# Designing a minibinder against an E. coli DUF4198 domain-containing protein

An exposed β-strand poses a double chemical problem: a partner must satisfy its backbone hydrogen bonds while fitting side chains onto the polar and greasy surfaces around it. That was the task for this 65-residue minibinder against a DUF4198 domain-containing protein from Escherichia coli. All structures and binding outcomes here were predicted from modelled interfaces, not measured.

Target sequence: MAYCEFVTKYAKSFIPGEQQMPAQLYQSPTGHELEIIPLSDISRFSEDVKLKVLYKTSPLAGAIMELDSVSYLKSSRHTHAVEHKHPVHKAELTFVTNEDGIVTVPSLHIGQWLAKVQNKKSFQDKSLCDETVDVATLSFSRN

Starting binder: MKLKFKTKGKNPLEVTIVQEGDIVRMKVKPEDDPNILEEITVFARPETPEELLELFKKYSFSGFS

Computed backbone of the complex, before any changes:
């Protein structure tokens, strides 16, 4: 029998220069079932980056969060393409959310960044499909 | 502002884009793969339909980089 996955991708992005938007706007849930929410002004170089993961409106503890800068992704893409049939992405930085669903990233350097988290669950009706895969990303600039 | 369309090509995408003030929401469904859904939120204030389409091109995973 073929293995079945339903894949939903939830992407959030800031346009460069839009960091002046009210905090209530970008720190509030947007309705994505899996979501990364910034808890600090993630554009300011002098601040630690705090990110919270929500799943179905509840904090998701123990989730693996990967952070990659754009420059890292460009260089690692060349390495992956050459060496493997099934390349395994190695994230530039990896964190695990705490009991409140929060990751604190100290000293994140200037650049453009992508945060990513996944959540896999068995499909509720296995006669229809084997599992769901939710992927959430947050794209932001650090200045 | 609201746009609904299908992309042309080998794997058509069904796209809905809605702007509510400072938030642009997009839903993207590949017609040939009903098990995939992409939901996108961009914090932006585009002023024209052309600017909305540029956001789709830039931020949609399924639309190719």
């Amino acid at each position: 029998m073929a293995y079945c996955e339903f894949v939903t991708k939830y992407a959030k992005s800031f346009i460069p220069g839009e960091q002046q938007m009210p905090a209530q706007l970008y720190q509030s849930p947007t309705g994505h079932e899996l979501e990364i929410i910034p808890l600090s002004d993630i554009s300011r170089f002098s601040e630690d980056v705090k990110l919270k993961v929500l799943y179905k409106t509840s904090p998701l503890a123990g989730a693996i969060m990967e952070l990659d800068s754009v420059s890292y992704l460009k260089s690692s893409r060349h390495t992956h393409a050459v060496e493997h049939k099934h390349p395994v992405h190695k994230a530039e930085l990896t964190f695990v959310t705490n009991e409140d669903g929060i990751v604190t990233v100290p000293s994140l350097h200037i650049g453009q960044w992508l945060a990513k988290v996944q959540n896999k669950k068995s499909f509720q009706d296995k006669s229809l499909c084997d599992e769901t895969v939710d992927v959430a990303t947050l794209s932001f600039s650090r200045n | 502002m609201k746009l609904k369309f299908k992309t042309k090509g080998k794997n058509p995408l069904e796209v809905t884009i809605v702007q509510e003030g400072d938030i642009v929401r997009m839903k993207v469904k590949p017609e040939d793969d009903p098990n995939i859904l992409e939901e996108i939120t961009v914090f932006a204030r585009p002023e024209t339909p052309e600017e909305l389409l540029e956001l789709f091109k830039k931020y949609s995973f399924s639309g190719f980089s």

Initially, the binder's fourth strand, L37 to F43, paired with target V7 to S13. Binder D22 and I23 rested against target L25, while binder L55 and Y59 reached target I15 from the helix. Each step changed the best binder so far, called the reference.

## Step 1: Positions 22 and 43

Changing D to F at position 22 and F to V at position 43 made the design underperform severely in silico. Binder D22, in a loop, had touched target M21 and L25, while binder F43 had nestled among target K12, F14, L25 and Y26. The variant could not be placed reliably. Valine may have been too small for that patch, but the two effects were not separated.

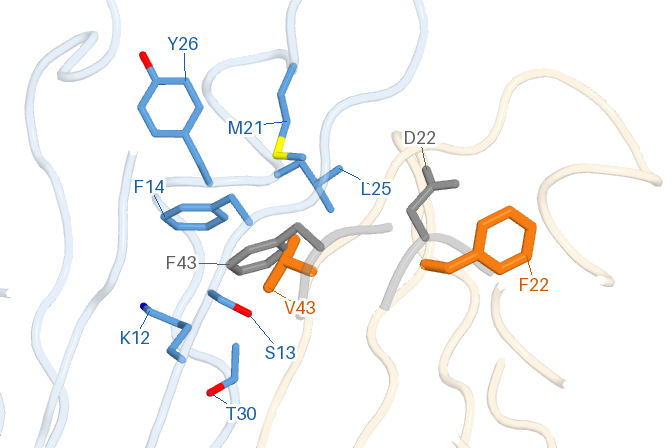
F to V at position 43 and D to F at position 22 near target F14, M21, L25 and Y26, with old side chains gray, new ones orange and target residues blue. Only one of the repeated predictions is pictured each time, with dashes for its possible hydrogen bonds; the text follows the consensus of the predictions, so the two can differ.

## Step 2: Position 41

With T to F at position 41, the design underperformed the reference by a wide margin in silico. The threonine had paired its backbone with target A11 and S13, touched T30 and hydrogen-bonded to H32. No trustworthy complex emerged, plausibly because a rigid ring needed more room than this stretch of the strand allowed.

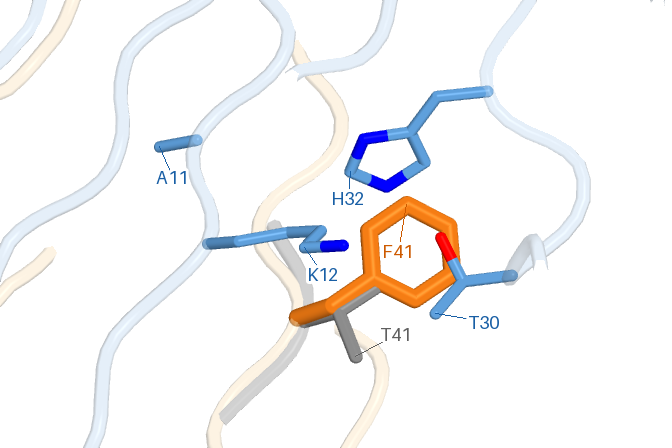
T to F at position 41, overlaid on the earlier pose beside target A11, K12, T30 and H32.

## Step 3: Positions 35 and 61

N to W at position 35, together with F to Y at position 61, roughly matched the reference in silico. The loop tryptophan kept asparagine's contacts with target F6 and V7 and also reached C4, F123, L128 and C129. On the binder's helix, tyrosine leaned on target K9, which phenylalanine had only grazed. The extra contacts brought no evident gain, and neither change was kept.

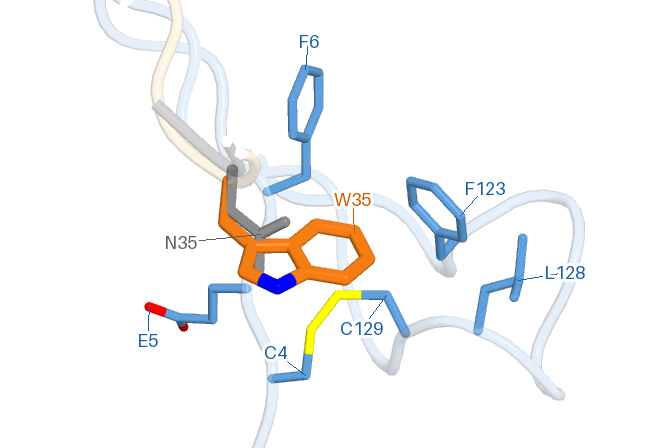
N to W at position 35, with target C4, F6, F123, L128 and C129.

## Step 4: Position 43

Alone, F to M at position 43 underperformed in silico. The ring had sat against target K12, F14, L25 and Y26, whereas the methionine variant had no dependable placement. Methionine is also hydrophobic, so this patch probably favored the broad, flat shape of an aromatic ring.

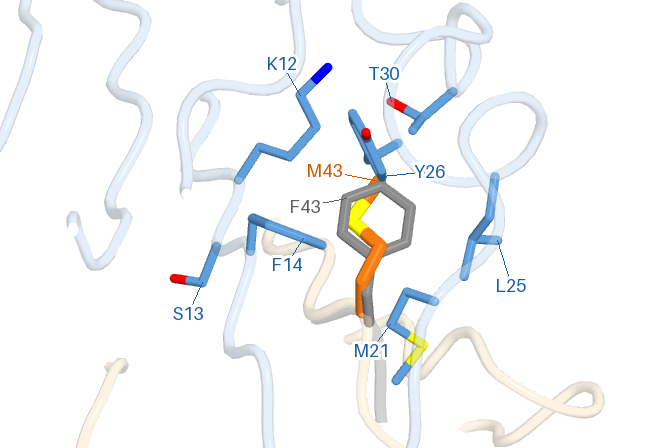
F to M at position 43 among target K12, F14, L25 and Y26.

## Step 5: Positions 22 and 39

Changing D to N at position 22 and E to Q at position 39 left the computed result about level. Binder N22 still touched target M21 and L25. Binder Q39 retained the backbone bonds to target K9 and A11 and the contact with Y10. Neither negative charge appeared essential, and the reference stayed.

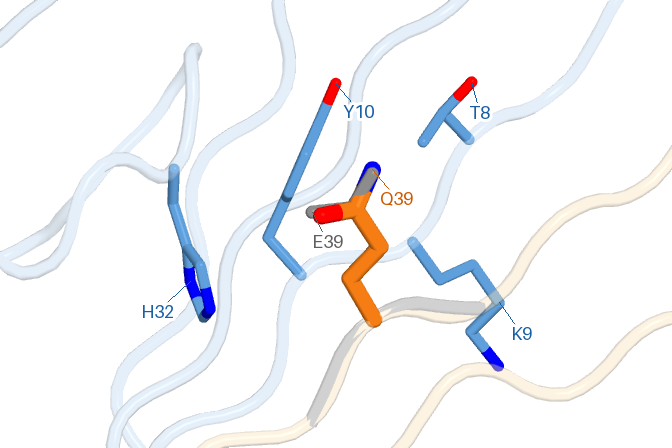
E to Q at position 39, near target K9, Y10 and H32.

## Step 6: Position 37

L to F at position 37 made little difference in silico and was not kept. Both residues bonded to the backbone of target V7 and K9 and lay against T8. This strand position seemed to contribute mainly through its backbone.

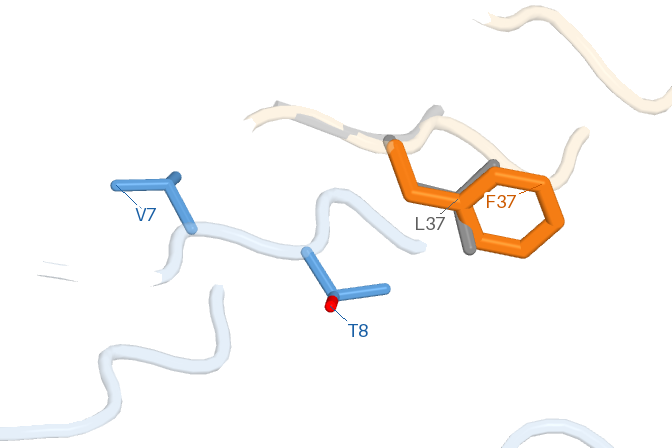
L to F at position 37 beside target V7 and T8.

## Step 7: Positions 40 and 41

The combination of I to E at position 40 and T to D at position 41 greatly underperformed in silico. Binder I40 had covered target A11, and binder T41 had engaged target T30 and H32. The variant's position was uncertain. Stripping water from carboxylates at the center of the paired strand was probably costly, though either change could have been responsible.

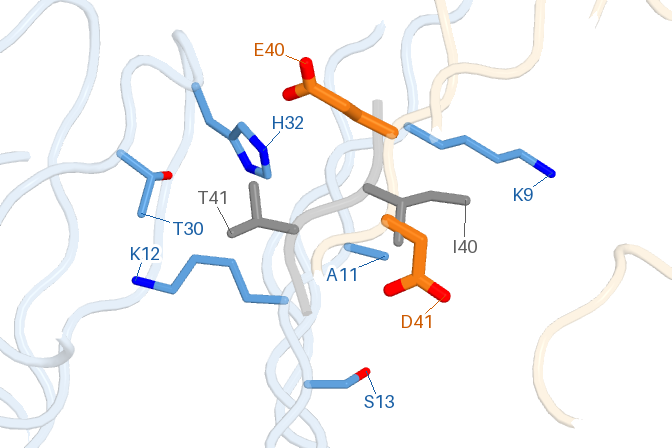
T to D at position 41 and I to E at position 40, overlaid on the earlier pose near target A11, T30 and H32.

## Step 8: Positions 35 and 38

With N to F at position 35 and E to D at position 38, the design ran about even in silico. Binder F35 touched target F6 and V7 without the former backbone bond, and the shorter D38 hardly reached target K9. Binder L37 lost its links to target V7 and T8, while binder I36 gained a hydrogen bond to that same T8. These shifts may have offset one another, and the reference stood.

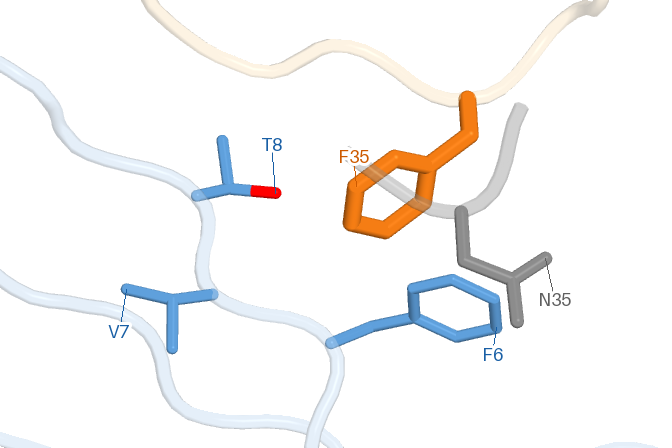
N to F at position 35 near target F6, V7 and T8, with the old binder overlaid on the new pose.

## Step 9: Position 43

F to I at position 43 underperformed the reference in silico. Isoleucine preserved the backbone bond to target S13 and the contacts with F14 and L25. It added target M21 but lost K12 and Y26. A compact aliphatic group apparently could not span the patch as the ring had.

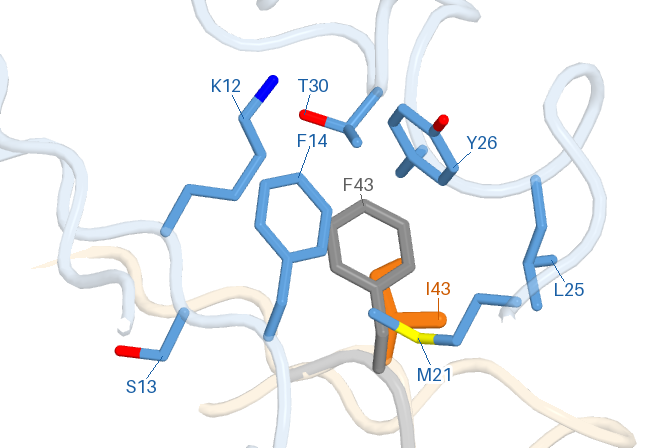
F to I at position 43, with target K12, F14, M21, L25 and Y26.

## Step 10: Positions 37 and 40

After L to W at position 37 and I to F at position 40, the design underperformed heavily in silico. The original strand side chains had met target T8 and A11, respectively, and the variant yielded no reliable arrangement. Added bulk may have hindered pairing. Position 37 had tolerated phenylalanine, which cast suspicion on position 40, but tryptophan is larger still.

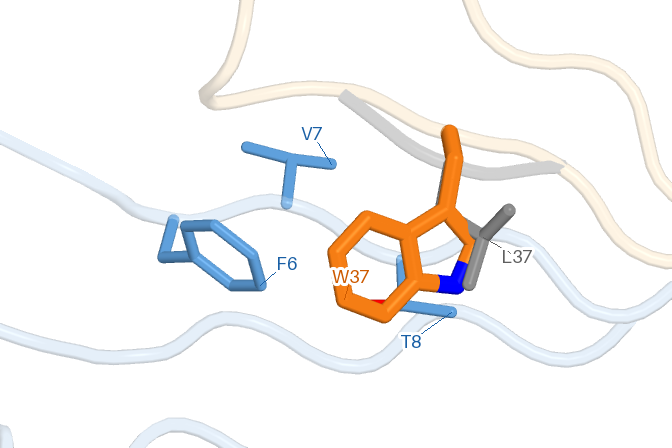
L to W at position 37 next to target F6, V7 and T8.

## Step 11: Positions 37 and 42

Pairing L to F at position 37 with V to R at position 42 also underperformed sharply in silico. Binder L37 had lain against target T8 and binder V42 against target I15, but the new contacts could not be assigned. Since F37 alone was harmless in step 6, arginine was the likely cause, bringing a long, charged side chain to a nonpolar contact.

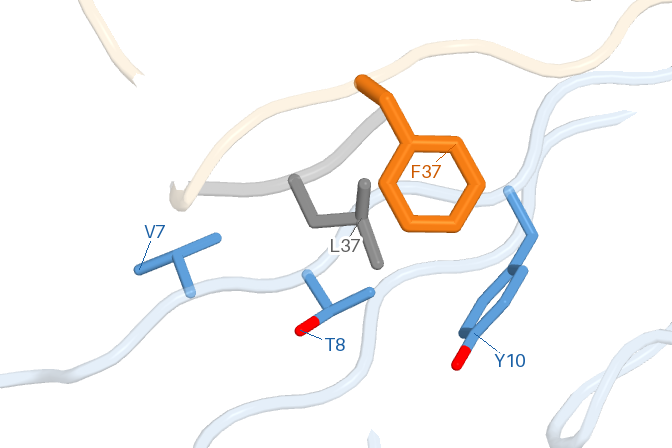
L to F at position 37, with target V7, T8 and Y10.

## Step 12: Positions 22 and 39

D to L at position 22 plus E to A at position 39 performed on par with the reference in silico and was not carried forward. Both positions kept their target partners, including L25 and Y10, and binder T41 gained contact with target K12. Alanine still paired with target K9 and A11, suggesting that the backbone mattered most at position 39.

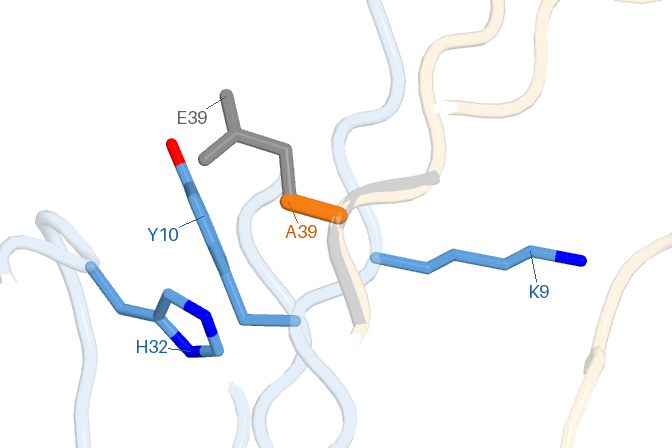
E to A at position 39 beside target K9, Y10 and H32.

## Step 13: Position 25

The change of R to Y at position 25 underperformed in silico. This arginine, on the binder's third strand, had only brushed target T30, yet the variant could not be positioned with confidence. So slight a contact did not explain the loss.

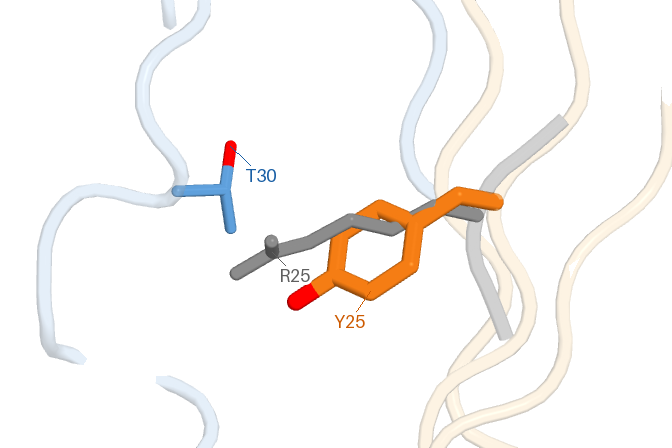
R to Y at position 25 near target T30.

## Step 14: Positions 22 and 40

A design carrying D to A at position 22 and I to M at position 40 underperformed in silico. Alanine kept target M21 but lost L25, while methionine still covered target A11. Binder F43 also lost target K12, and binder A44 lost target I15. Looser packing at this end of the interface may have been the cost, though neither change was tested alone.

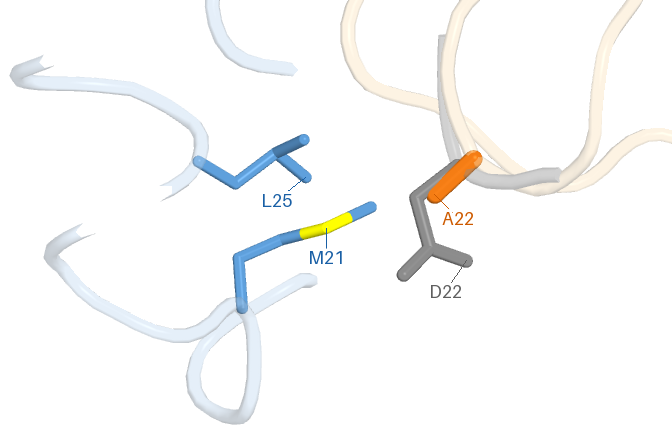
D to A at position 22, with target M21 and L25.

## Step 15: Position 38

E to A at position 38 outperformed in silico, and this design became the reference. Glutamate had rested against target K9, whereas alanine only skimmed T8 and K9. Binder F64 now met that lysine, and the backbone of binder I36 hydrogen-bonded to target T8. Binder N35 and L37 lost their backbone bonds to target V7, and L37 its contact with target T8.

An acid beside a lysine looks attractive, but trimming it may have made room for F64. Aspartate in step 8, alongside another change, had not brought in that contact.

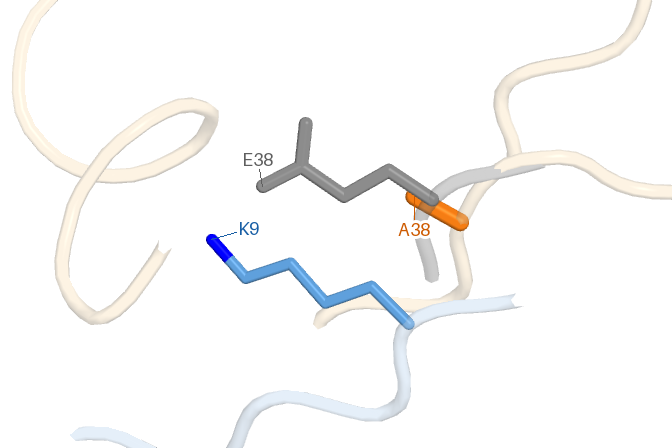
E to A at position 38 beside target K9.

## Step 16: Positions 37 and 41

Adding L to K at position 37 and T to I at position 41 outperformed the new reference in silico, and both changes were kept. Binder K37 gave up leucine's contact with target F6, touched T8 and paired with V7 as well as K9. Binder N35 also regained its bond to target V7, while binder I36 lost its bond to target T8.

Binder I41 kept its backbone pairing and traded the hydrogen bond to target H32 for packing across K12, T30 and H32. Isoleucine is β-branched like threonine and may have fitted where phenylalanine did not, although the gain could not be assigned to either change.

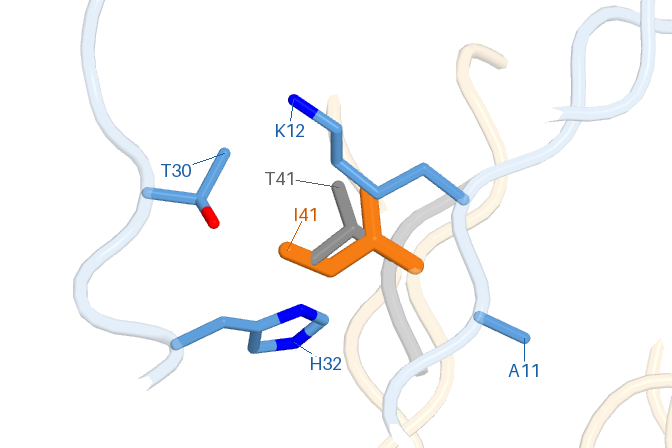
T to I at position 41 among target A11, K12, T30 and H32.

## Step 17: Position 62

S to Q at position 62 essentially tied with the reference in silico and was dropped. From the binder's helix, serine had made glancing contact with target A11, S13 and T137, while glutamine hydrogen-bonded to S13. That bond perhaps only replaced one to water.

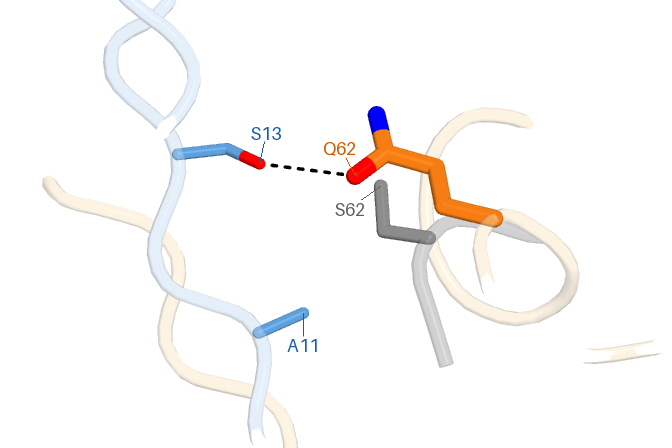
S to Q at position 62 near target A11 and S13.

## Step 18: Positions 35 and 43

With N to E at position 35 and F to P at position 43, the design underperformed drastically in silico. Binder N35 had engaged target F6 and V7, and binder F43 the patch around target F14, but the variant gave no credible complex. Proline lacks both an aromatic ring and a backbone NH, so it could have disrupted both packing and pairing with target S13. Glutamate's share remained unknown.

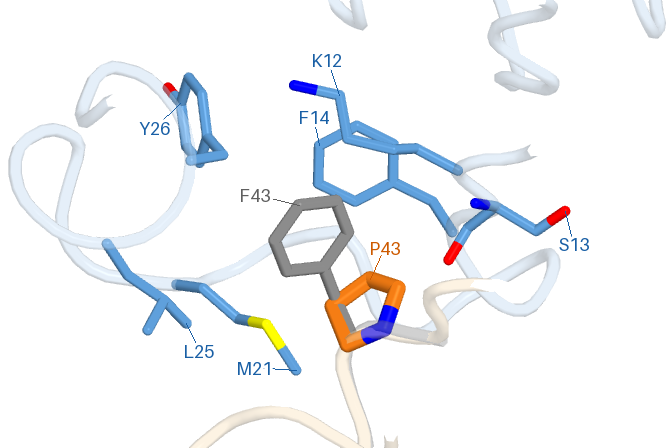
F to P at position 43, overlaid on the earlier pose with target S13, F14, L25 and Y26.

## What the predictions favored

The best design came from step 16 and far outperformed the start in silico. It carried L to K at position 37, E to A at position 38 and T to I at position 41. Its confidently modelled interface also included a hydrogen bond from binder R25 to the backbone of target T30.

Final binder: MKLKFKTKGKNPLEVTIVQEGDIVRMKVKPEDDPNIKAEIIVFARPETPEELLELFKKYSFSGFS

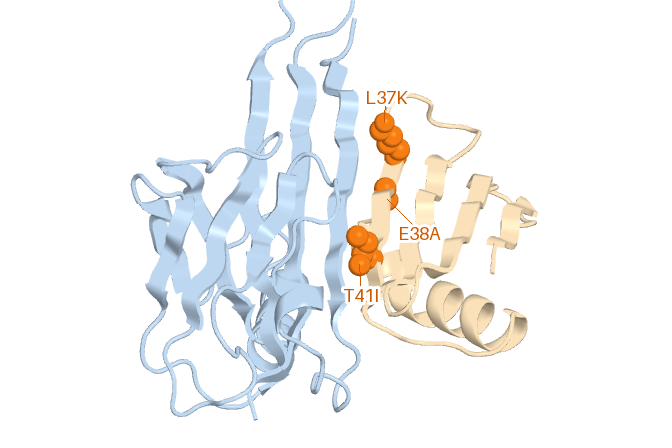
The final complex, with the target pale blue, the binder pale orange and side chains that differ from the start as orange spheres.

The predictions favored a binder that paired its backbone with target V7 through S13, using positions 35, 37, 39, 41 and 43. The first three accepted varied side chains, while the last two were selective. Binder position 41 did best with a β-branched residue against target T30 and H32, and position 43 with phenylalanine across target F14, L25 and Y26.

On the binder strand's other face, the models preferred alanine at 38 near target K9, isoleucine at 40 over target A11 and valine at 42 against target I15. Nearby, binder position 25 fared better with arginine than tyrosine. The things to avoid, for predicted binding, were charges or aromatic bulk at binder positions 40 to 42, judged mostly from paired changes, and loss of the ring at position 43.